The target is a VOC domain-containing protein.

Target sequence: MERVNGIGGYFLRASDPDALSAWYQDRLGVDTTEGVWRQEAGPTVVAAFEAETDYFGERADGFGRQQTMLNFRVDDLDAMLEQLQAAEADVDDEIQEMEGIGRFGWVTDPEGNRIELWEPAPETLGDPDAEG

Starting antibody Fv, numbered sequentially along each chain: VH: EVKLLESGGGLVQPGGSLKLSCAASGFSKYRTWLNWVRQAPGKGLEWIGEIHMVFNLQNYTPSLKDKFIISRDNAKNTLYLQMIKVRSEDTALYYCVRLDYGYKNHLSWGQGTLVTVSA VL: QAVVTQESALTTSPGETVTLTCRSSTGAIGNGSSLNWVQEKPDHLFTGLIGGTTSRKPGVPARFSGSLIGDKAALTITGAQTEDEAIYFCALSYNKLLVFGGGTKLTVL

Structure prediction before any mutation:
């Protein structure tokens, strides 16, 4: 049976596509200057959430809702959040830790999409030196 | 609809083994830990351990590590508790409990399954 | 390691405000830990009430609230009702463990 091998792309609607692309490049380091971003290896989670979830952001009365949420791996969550705050990005105040899995933070892009930032624990990366 | 339904309880002799199941559906497994908790007759609640179904990580109450094995079958949305060399003290209601890190760390409880260890 | 302590029993009357408390042997609650409140009704029916120390689970009556008071967590029932007669447990999520208190039996006349 044929199967997919990985996520080959993700596409966003934007009022200003060039500005949004630049934001992802400048704020998150998603390098699209050659058209194709080549991500570093690591675990990828694909999960479905219940329809009533507010994990992708608060549901606003009468407004559209985010249907998916990107999770980006980072090496240093604190450093990433600090540079996003310095750039006046819309950074969520909460940092959440799930021991053995990693640390999590959130930022909202200029189009209102909530993004999860994940610093994986060594155990989740499969690091042979990891002690959880 | 969030559902947690335990099964597999019953009468077991001391020294025997028993495998409990929890059908866990209606919610994302990504931001949750699924837990086994028991309550012996007339006693309080005792946490046995937890599993993250996506990452397949387990944590246990240290004194219970050799008595129980927590596992899962993601294709069946099912969590298991393998009980090893049971003793009369293991007589209890056993509950499947969801800890939801994606929503304010709320707990959701199943109805429990009764294990009776009797000679 | 962590021991979570609760009042063993409290008595209240319909319409009164009652506060149950939960204390951890590891220090003040809220510093790297998360606390839940759970209600046990006959016949061993468990319902989560409060998560994340203060967050009321959807569907839980508004008379239930969670807070911090000093170094303890608190469950307050504002305007207790006869159906609130139950055993209430707190559960502390700490250092890869979930630790339950001993439970508080609440009697409502």

All structures and binding effects described here were computed, and none were measured.

The first variant combined heavy-chain Leu57 to Phe with light-chain Asn95 to Asp. Leu57, in CDR-H2, lay against target Gly100 and Ile101, while Asn95 had no stable contact. Predicted binding was diminished, so the starting design remained the baseline. The phenylalanine also reached target Glu123 and the aspartate engaged nothing, so the contacts did not explain the loss.

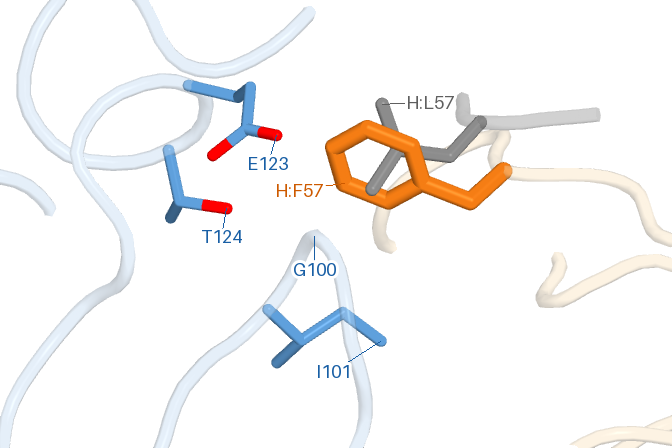
Heavy-chain Leu57 to Phe near target Gly100, Ile101 and Glu123, with the old side chain gray, the new one orange and target residues blue. Each close-up shows one of several predicted models, with close polar atoms joined by dashes; some don't hold up in repeat predictions, and the text doesn't count them.

Heavy-chain Gly102 to Ala was paired with light-chain Ser34 to Lys. The CDR-H3 glycine grazed target Asp54 and Tyr55, and the serine had no regular partner. The modelled grip was about the same, and neither edit was kept. Ala102 settled against target Tyr55 and Lys34 formed a salt bridge with target Glu94, but heavy-chain Ser28 lost its backbone hydrogen bond to target Glu50, perhaps offsetting those gains.

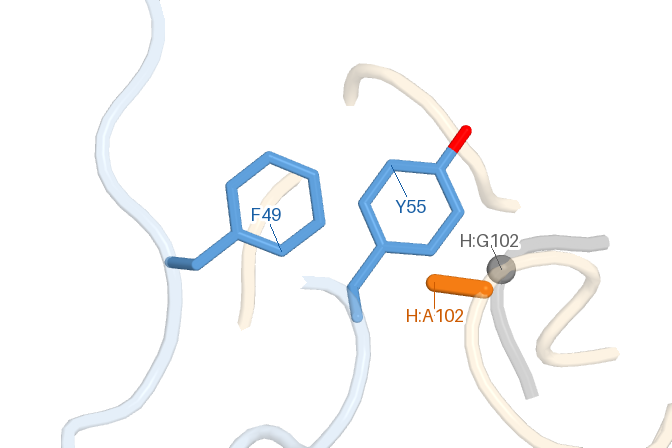
Heavy-chain Gly102 to Ala beside target Phe49 and Tyr55.

Next came heavy-chain Val54 to Thr and Phe55 to Ser, both in CDR-H2. The valine touched target Val45, and the phenylalanine rested on target Val45, Ile101, Trp118 and Thr124. Per the model, binding fell far below the baseline, and the antibody could not be placed reliably. Small hydroxyl-bearing side chains probably could not cover this largely hydrophobic patch.

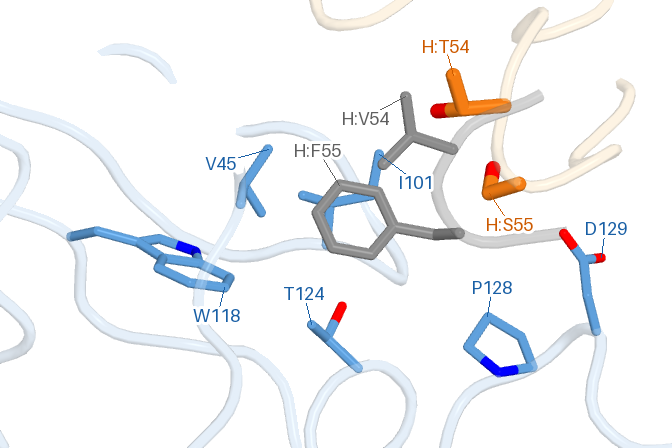
Heavy-chain Val54 to Thr and Phe55 to Ser, with target Val45, Ile101, Trp118 and Thr124.

Heavy-chain Phe55 to Gln was examined with heavy-chain Tyr101 to His. Phe55 covered that same patch, whereas Tyr101, in CDR-H3, only brushed target Gln96 and Met98. Predicted binding was greatly diminished, with no trustworthy arrangement of the complex. Glutamine is longer than serine but still polar, so losing the nonpolar ring was a likely cause, although the histidine may have contributed.

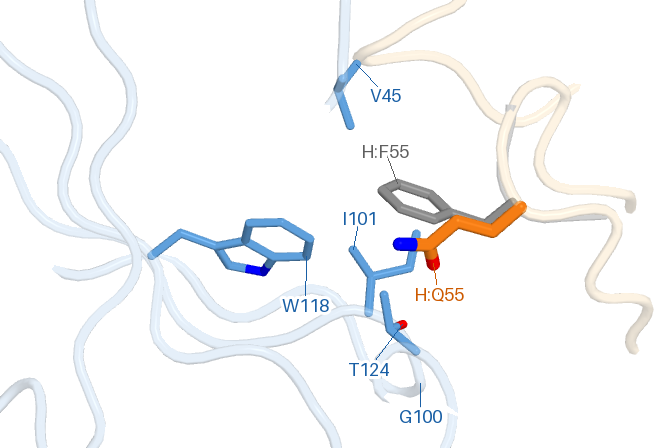
Heavy-chain Phe55 to Gln, overlaid on the baseline pose, near target Val45, Ile101 and Trp118.

Another variant carried heavy-chain Arg31 to Ser and Asn105 to Gly. The CDR-H1 arginine lay along target Phe49 and Tyr55 and hydrogen-bonded to Tyr55 and Gln96, while the asparagine skimmed target Gln96. The binder was predicted to grip far worse, and its position became uncertain. Serine lacks arginine's reach and charge, and the glycine may also have loosened CDR-H3.

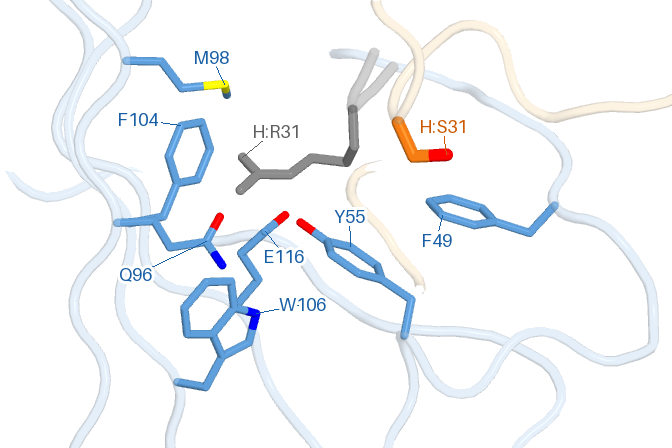
Heavy-chain Arg31 to Ser among target Phe49, Tyr55, Gln96 and Glu116.

Heavy-chain Tyr101 to Phe and Gly102 to Asp altered neighbours at the edge of the contact, the first near target Gln96 and Met98, the second near target Asp54 and Tyr55. Computed binding moved neither up nor down, and the baseline stood. Phe101 leaned on target Met98 and Asp102 on target Tyr55. The binder's tyrosine hydroxyl seemed dispensable, and the closer packing brought no net benefit.

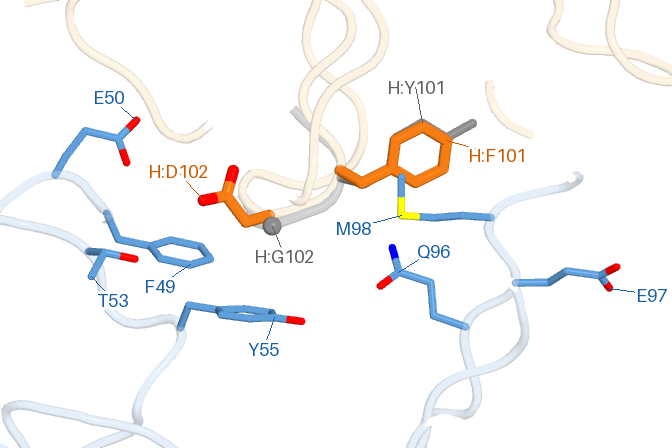
Heavy-chain Tyr101 to Phe and Gly102 to Asp, with target Tyr55, Gln96 and Met98.

Heavy-chain Arg31 to Ala was tested with heavy-chain Tyr101 to Met, replacing the hydrogen-bond donor to target Tyr55 and Gln96 and the ring beside target Met98. Predicted binding was diminished. Ala31 still touched target Phe49 and Tyr55, and Met101 met target Met98, but the arginine's hydrogen bonds were gone, which plausibly explained the decline. Heavy-chain Asp100 also drew close to the like-charged target Asp54.

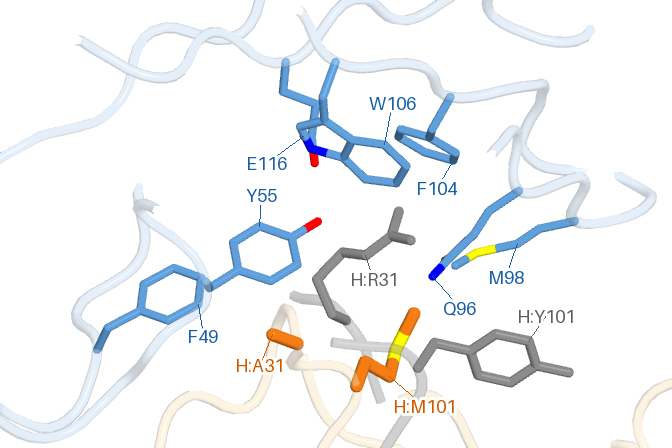
Heavy-chain Arg31 to Ala and Tyr101 to Met near target Phe49, Tyr55, Gln96 and Met98.

The same heavy-chain positions, both bordering target Gln96, then received Arg31 to Glu and Tyr101 to Asp. The modelled grip was much worse, and no dependable pose emerged. The target site is rich in acidic residues, including Glu116 near heavy-chain position 31, so replacing a positive charge and adding carboxylates probably caused repulsion.

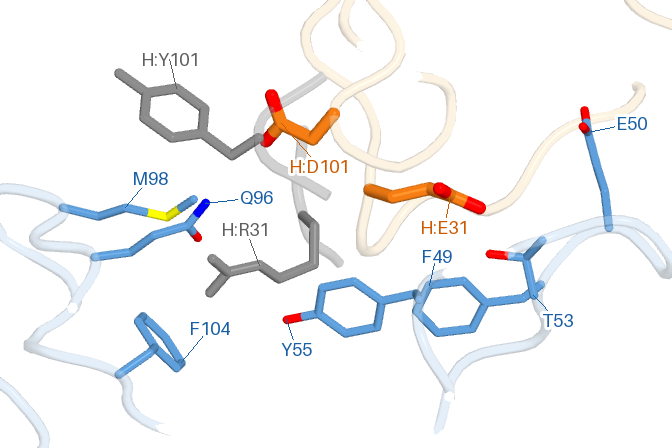
Heavy-chain Arg31 to Glu and Tyr101 to Asp, with target Glu50, Tyr55, Gln96 and Met98.

Heavy-chain Phe55 to Ser returned alongside heavy-chain Tyr101 to Gln, changing the ring on target Val45, Ile101 and Trp118 and the one skirting target Met98. In the model, binding dropped steeply, again without a credible placement. Every polar replacement of Phe55 had gone this way despite different accompanying edits, suggesting that its ring anchored the interface.

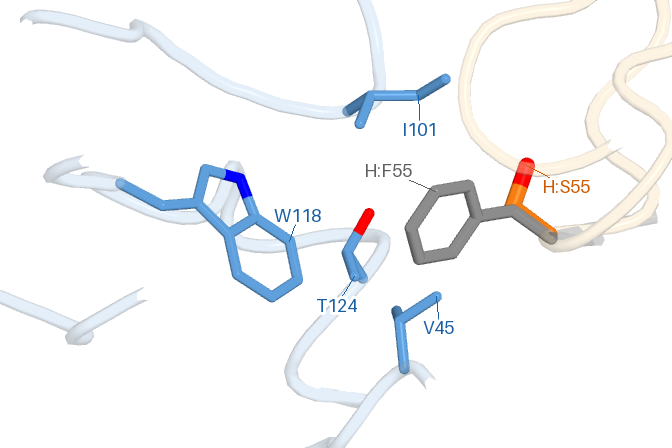
Heavy-chain Phe55 to Ser, overlaid on the baseline pose, beside target Val45, Ile101, Trp118 and Thr124.

Heavy-chain Tyr30 to Met was examined with heavy-chain Arg31 to Lys. Tyr30 sat on target Val45, Ala47 and Phe49 and hydrogen-bonded to target Asn71 and Glu116, while Arg31 bonded to target Tyr55 and Gln96. Predicted binding was enhanced, and this variant became the baseline.

Met30 contacted target Val45 and Phe104. Lys31 retained the arginine's hydrogen bonds, reached target Met98 and Phe104, and formed a salt bridge with target Glu116. Removing the tyrosine may have freed that glutamate for a charged partner, though neither edit was tested alone. Light-chain Lys96 also switched its salt bridge from target Glu99 to Glu123.

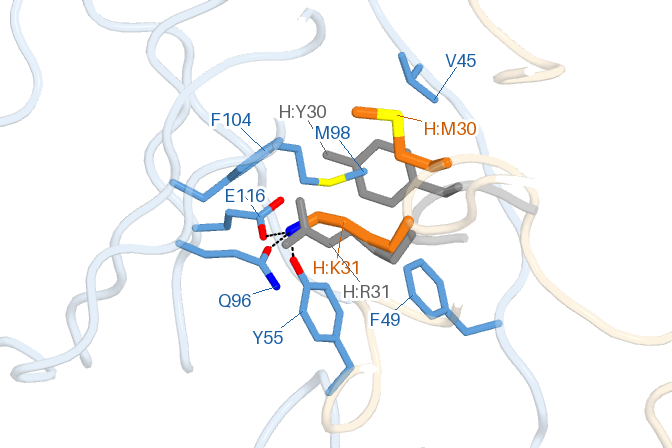
Heavy-chain Tyr30 to Met and Arg31 to Lys, with target Val45, Tyr55, Gln96, Phe104 and Glu116.

On this background came heavy-chain Gly102 to Ala and Tyr103 to His. The glycine made only glancing contact with target Tyr55, and the tyrosine lay against target Asp54. The binder was predicted to grip better, and both edits joined the baseline. Ala102 rested on target Tyr55, His103 hydrogen-bonded to target Thr53, and heavy-chain Met30 now reached target Trp118. A methyl group against the aromatic ring and a smaller polar neighbour may have fitted this loop more closely, although the alanine had brought no net gain in its earlier pairing.

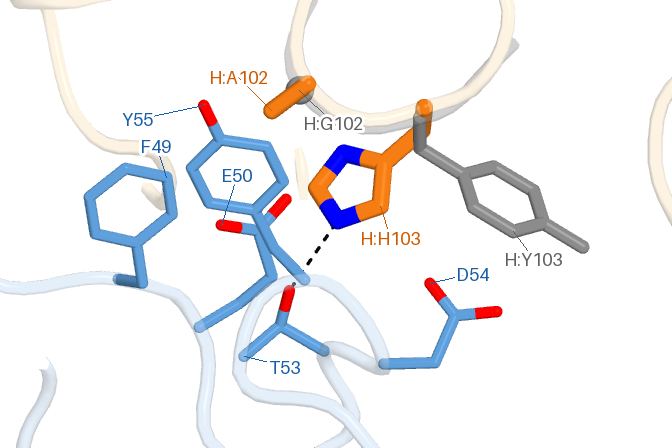
Heavy-chain Gly102 to Ala and Tyr103 to His beside target Thr53, Asp54 and Tyr55.

Heavy-chain Ala102 to Gly, at the contact with target Tyr55, was combined with light-chain Asn31 to Lys, which had no lasting target partner. Computed binding moved downward from the baseline. The new lysine engaged nothing, and the glycine scarcely met target Tyr55. Heavy-chain His103 shifted from target Thr53 to Asp54, and heavy-chain Lys31 left target Met98. The alanine may therefore have helped seat CDR-H3, though a light-chain effect could not be excluded.

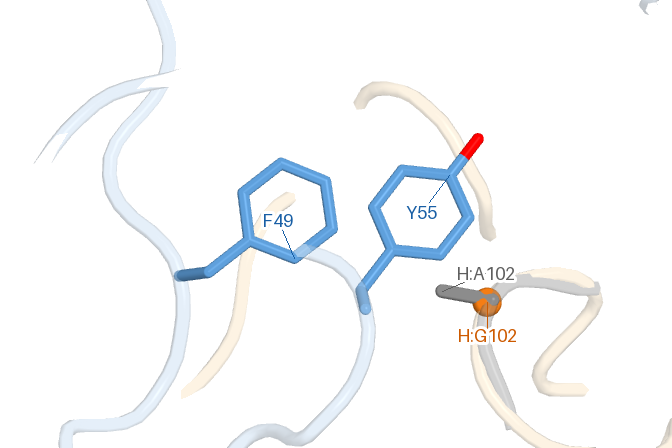
Heavy-chain Ala102 to Gly near target Phe49 and Tyr55.

Light-chain Ser34 to Lys and Tyr94 to Ser changed CDR-L1 and CDR-L3 residues that made no consistent target contact. Predicted binding was essentially unaffected, and the baseline was retained. Lys34 hydrogen-bonded to the backbone of target Glu97, and Ser94 brushed target Glu99. Such peripheral contacts probably gain little over interactions with water.

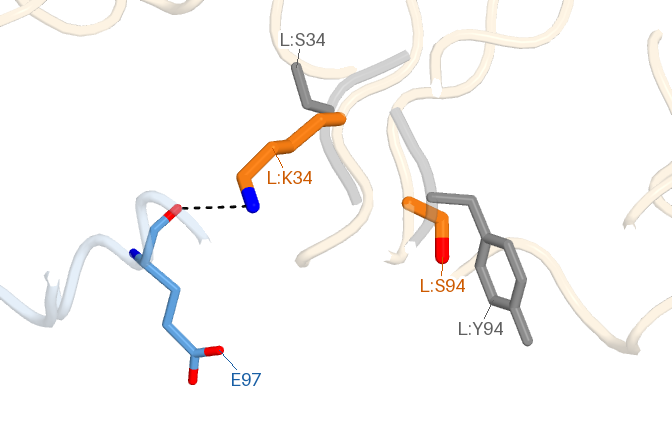
Light-chain Ser34 to Lys and Tyr94 to Ser, with target Glu97.

Heavy-chain Thr32 to Asp, at a position grazing target Met98, was paired with light-chain Ser34 to Lys, at one without a steady partner. The modelled grip was about the same, so neither was adopted. Asp32 stayed marginal, Lys34 again found the backbone of target Glu97, and heavy-chain Met30 lost target Trp118. The acid was presumably tolerated because it lay largely clear of the target.

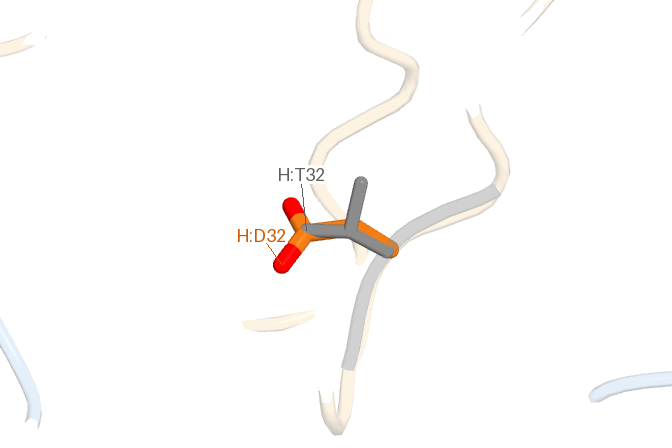
Heavy-chain Thr32 to Asp, with no target residue near enough to be drawn.

Heavy-chain Met30 to Ile was combined with heavy-chain Tyr101 to Lys. The methionine touched target Val45, Phe104 and Trp118, while the tyrosine by now lay on target Gln96 and Met98, with a backbone hydrogen bond to Gln96. Per the model, binding fell below the baseline. Lys101 preserved those contacts, but Ile30 touched target Val45, Ala47 and Phe49, leaving Phe104 and Trp118. Heavy-chain Trp33 and Val54 also lost their packing. The shorter, branched isoleucine probably lacked methionine's reach, though the lysine may have shared in the loss.

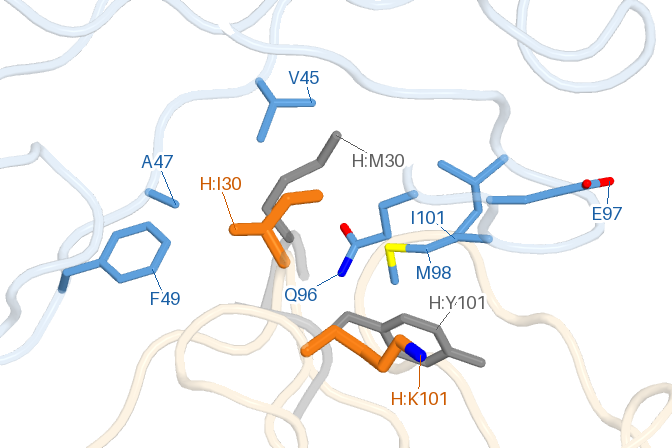
Heavy-chain Met30 to Ile and Tyr101 to Lys, with target Val45, Ala47, Phe49, Gln96 and Met98.

The best design overall carried heavy-chain Tyr30 to Met, Arg31 to Lys, Gly102 to Ala and Tyr103 to His. It was predicted to bind far better than the start, with a confidently modelled interface.

Final sequence: VH: EVKLLESGGGLVQPGGSLKLSCAASGFSKMKTWLNWVRQAPGKGLEWIGEIHMVFNLQNYTPSLKDKFIISRDNAKNTLYLQMIKVRSEDTALYYCVRLDYAHKNHLSWGQGTLVTVSA VL: QAVVTQESALTTSPGETVTLTCRSSTGAIGNGSSLNWVQEKPDHLFTGLIGGTTSRKPGVPARFSGSLIGDKAALTITGAQTEDEAIYFCALSYNKLLVFGGGTKLTVL

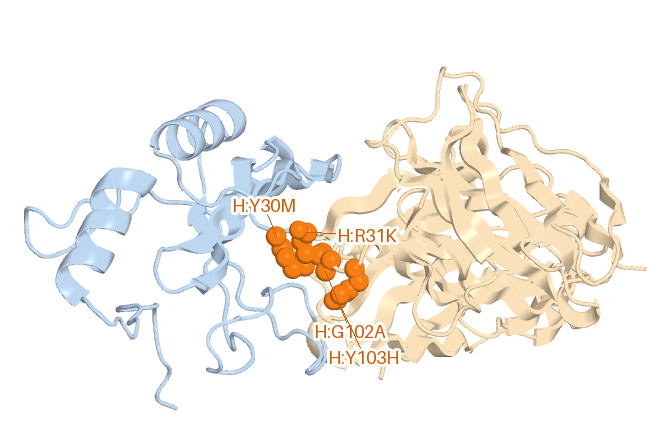
The final complex, with the target pale blue, the binder pale orange and the side chains that differ from the start as orange spheres.

The predictions favor an interface carried mainly by the heavy chain. They call for a large hydrophobic ring at position 55 over target Val45, Ile101 and Trp118, and a flexible nonpolar chain at 30 reaching target Phe104. Position 31 suits a long cation, with lysine able to join target Tyr55, Gln96 and Glu116. In CDR-H3, they favor alanine at 102 against target Tyr55 together with histidine at 103 near target Thr53, while 101 appears to accept either tyrosine or phenylalanine. Since edits came in pairs, these individual preferences remain inferences.

The predictions argue against polar residues at heavy-chain 55, short or acidic ones at 31, and, less firmly, isoleucine at 30. Extra lysines on the light-chain periphery brought no predicted gain, so positive charge seems most useful where it meets a target carboxylate within the packed interface.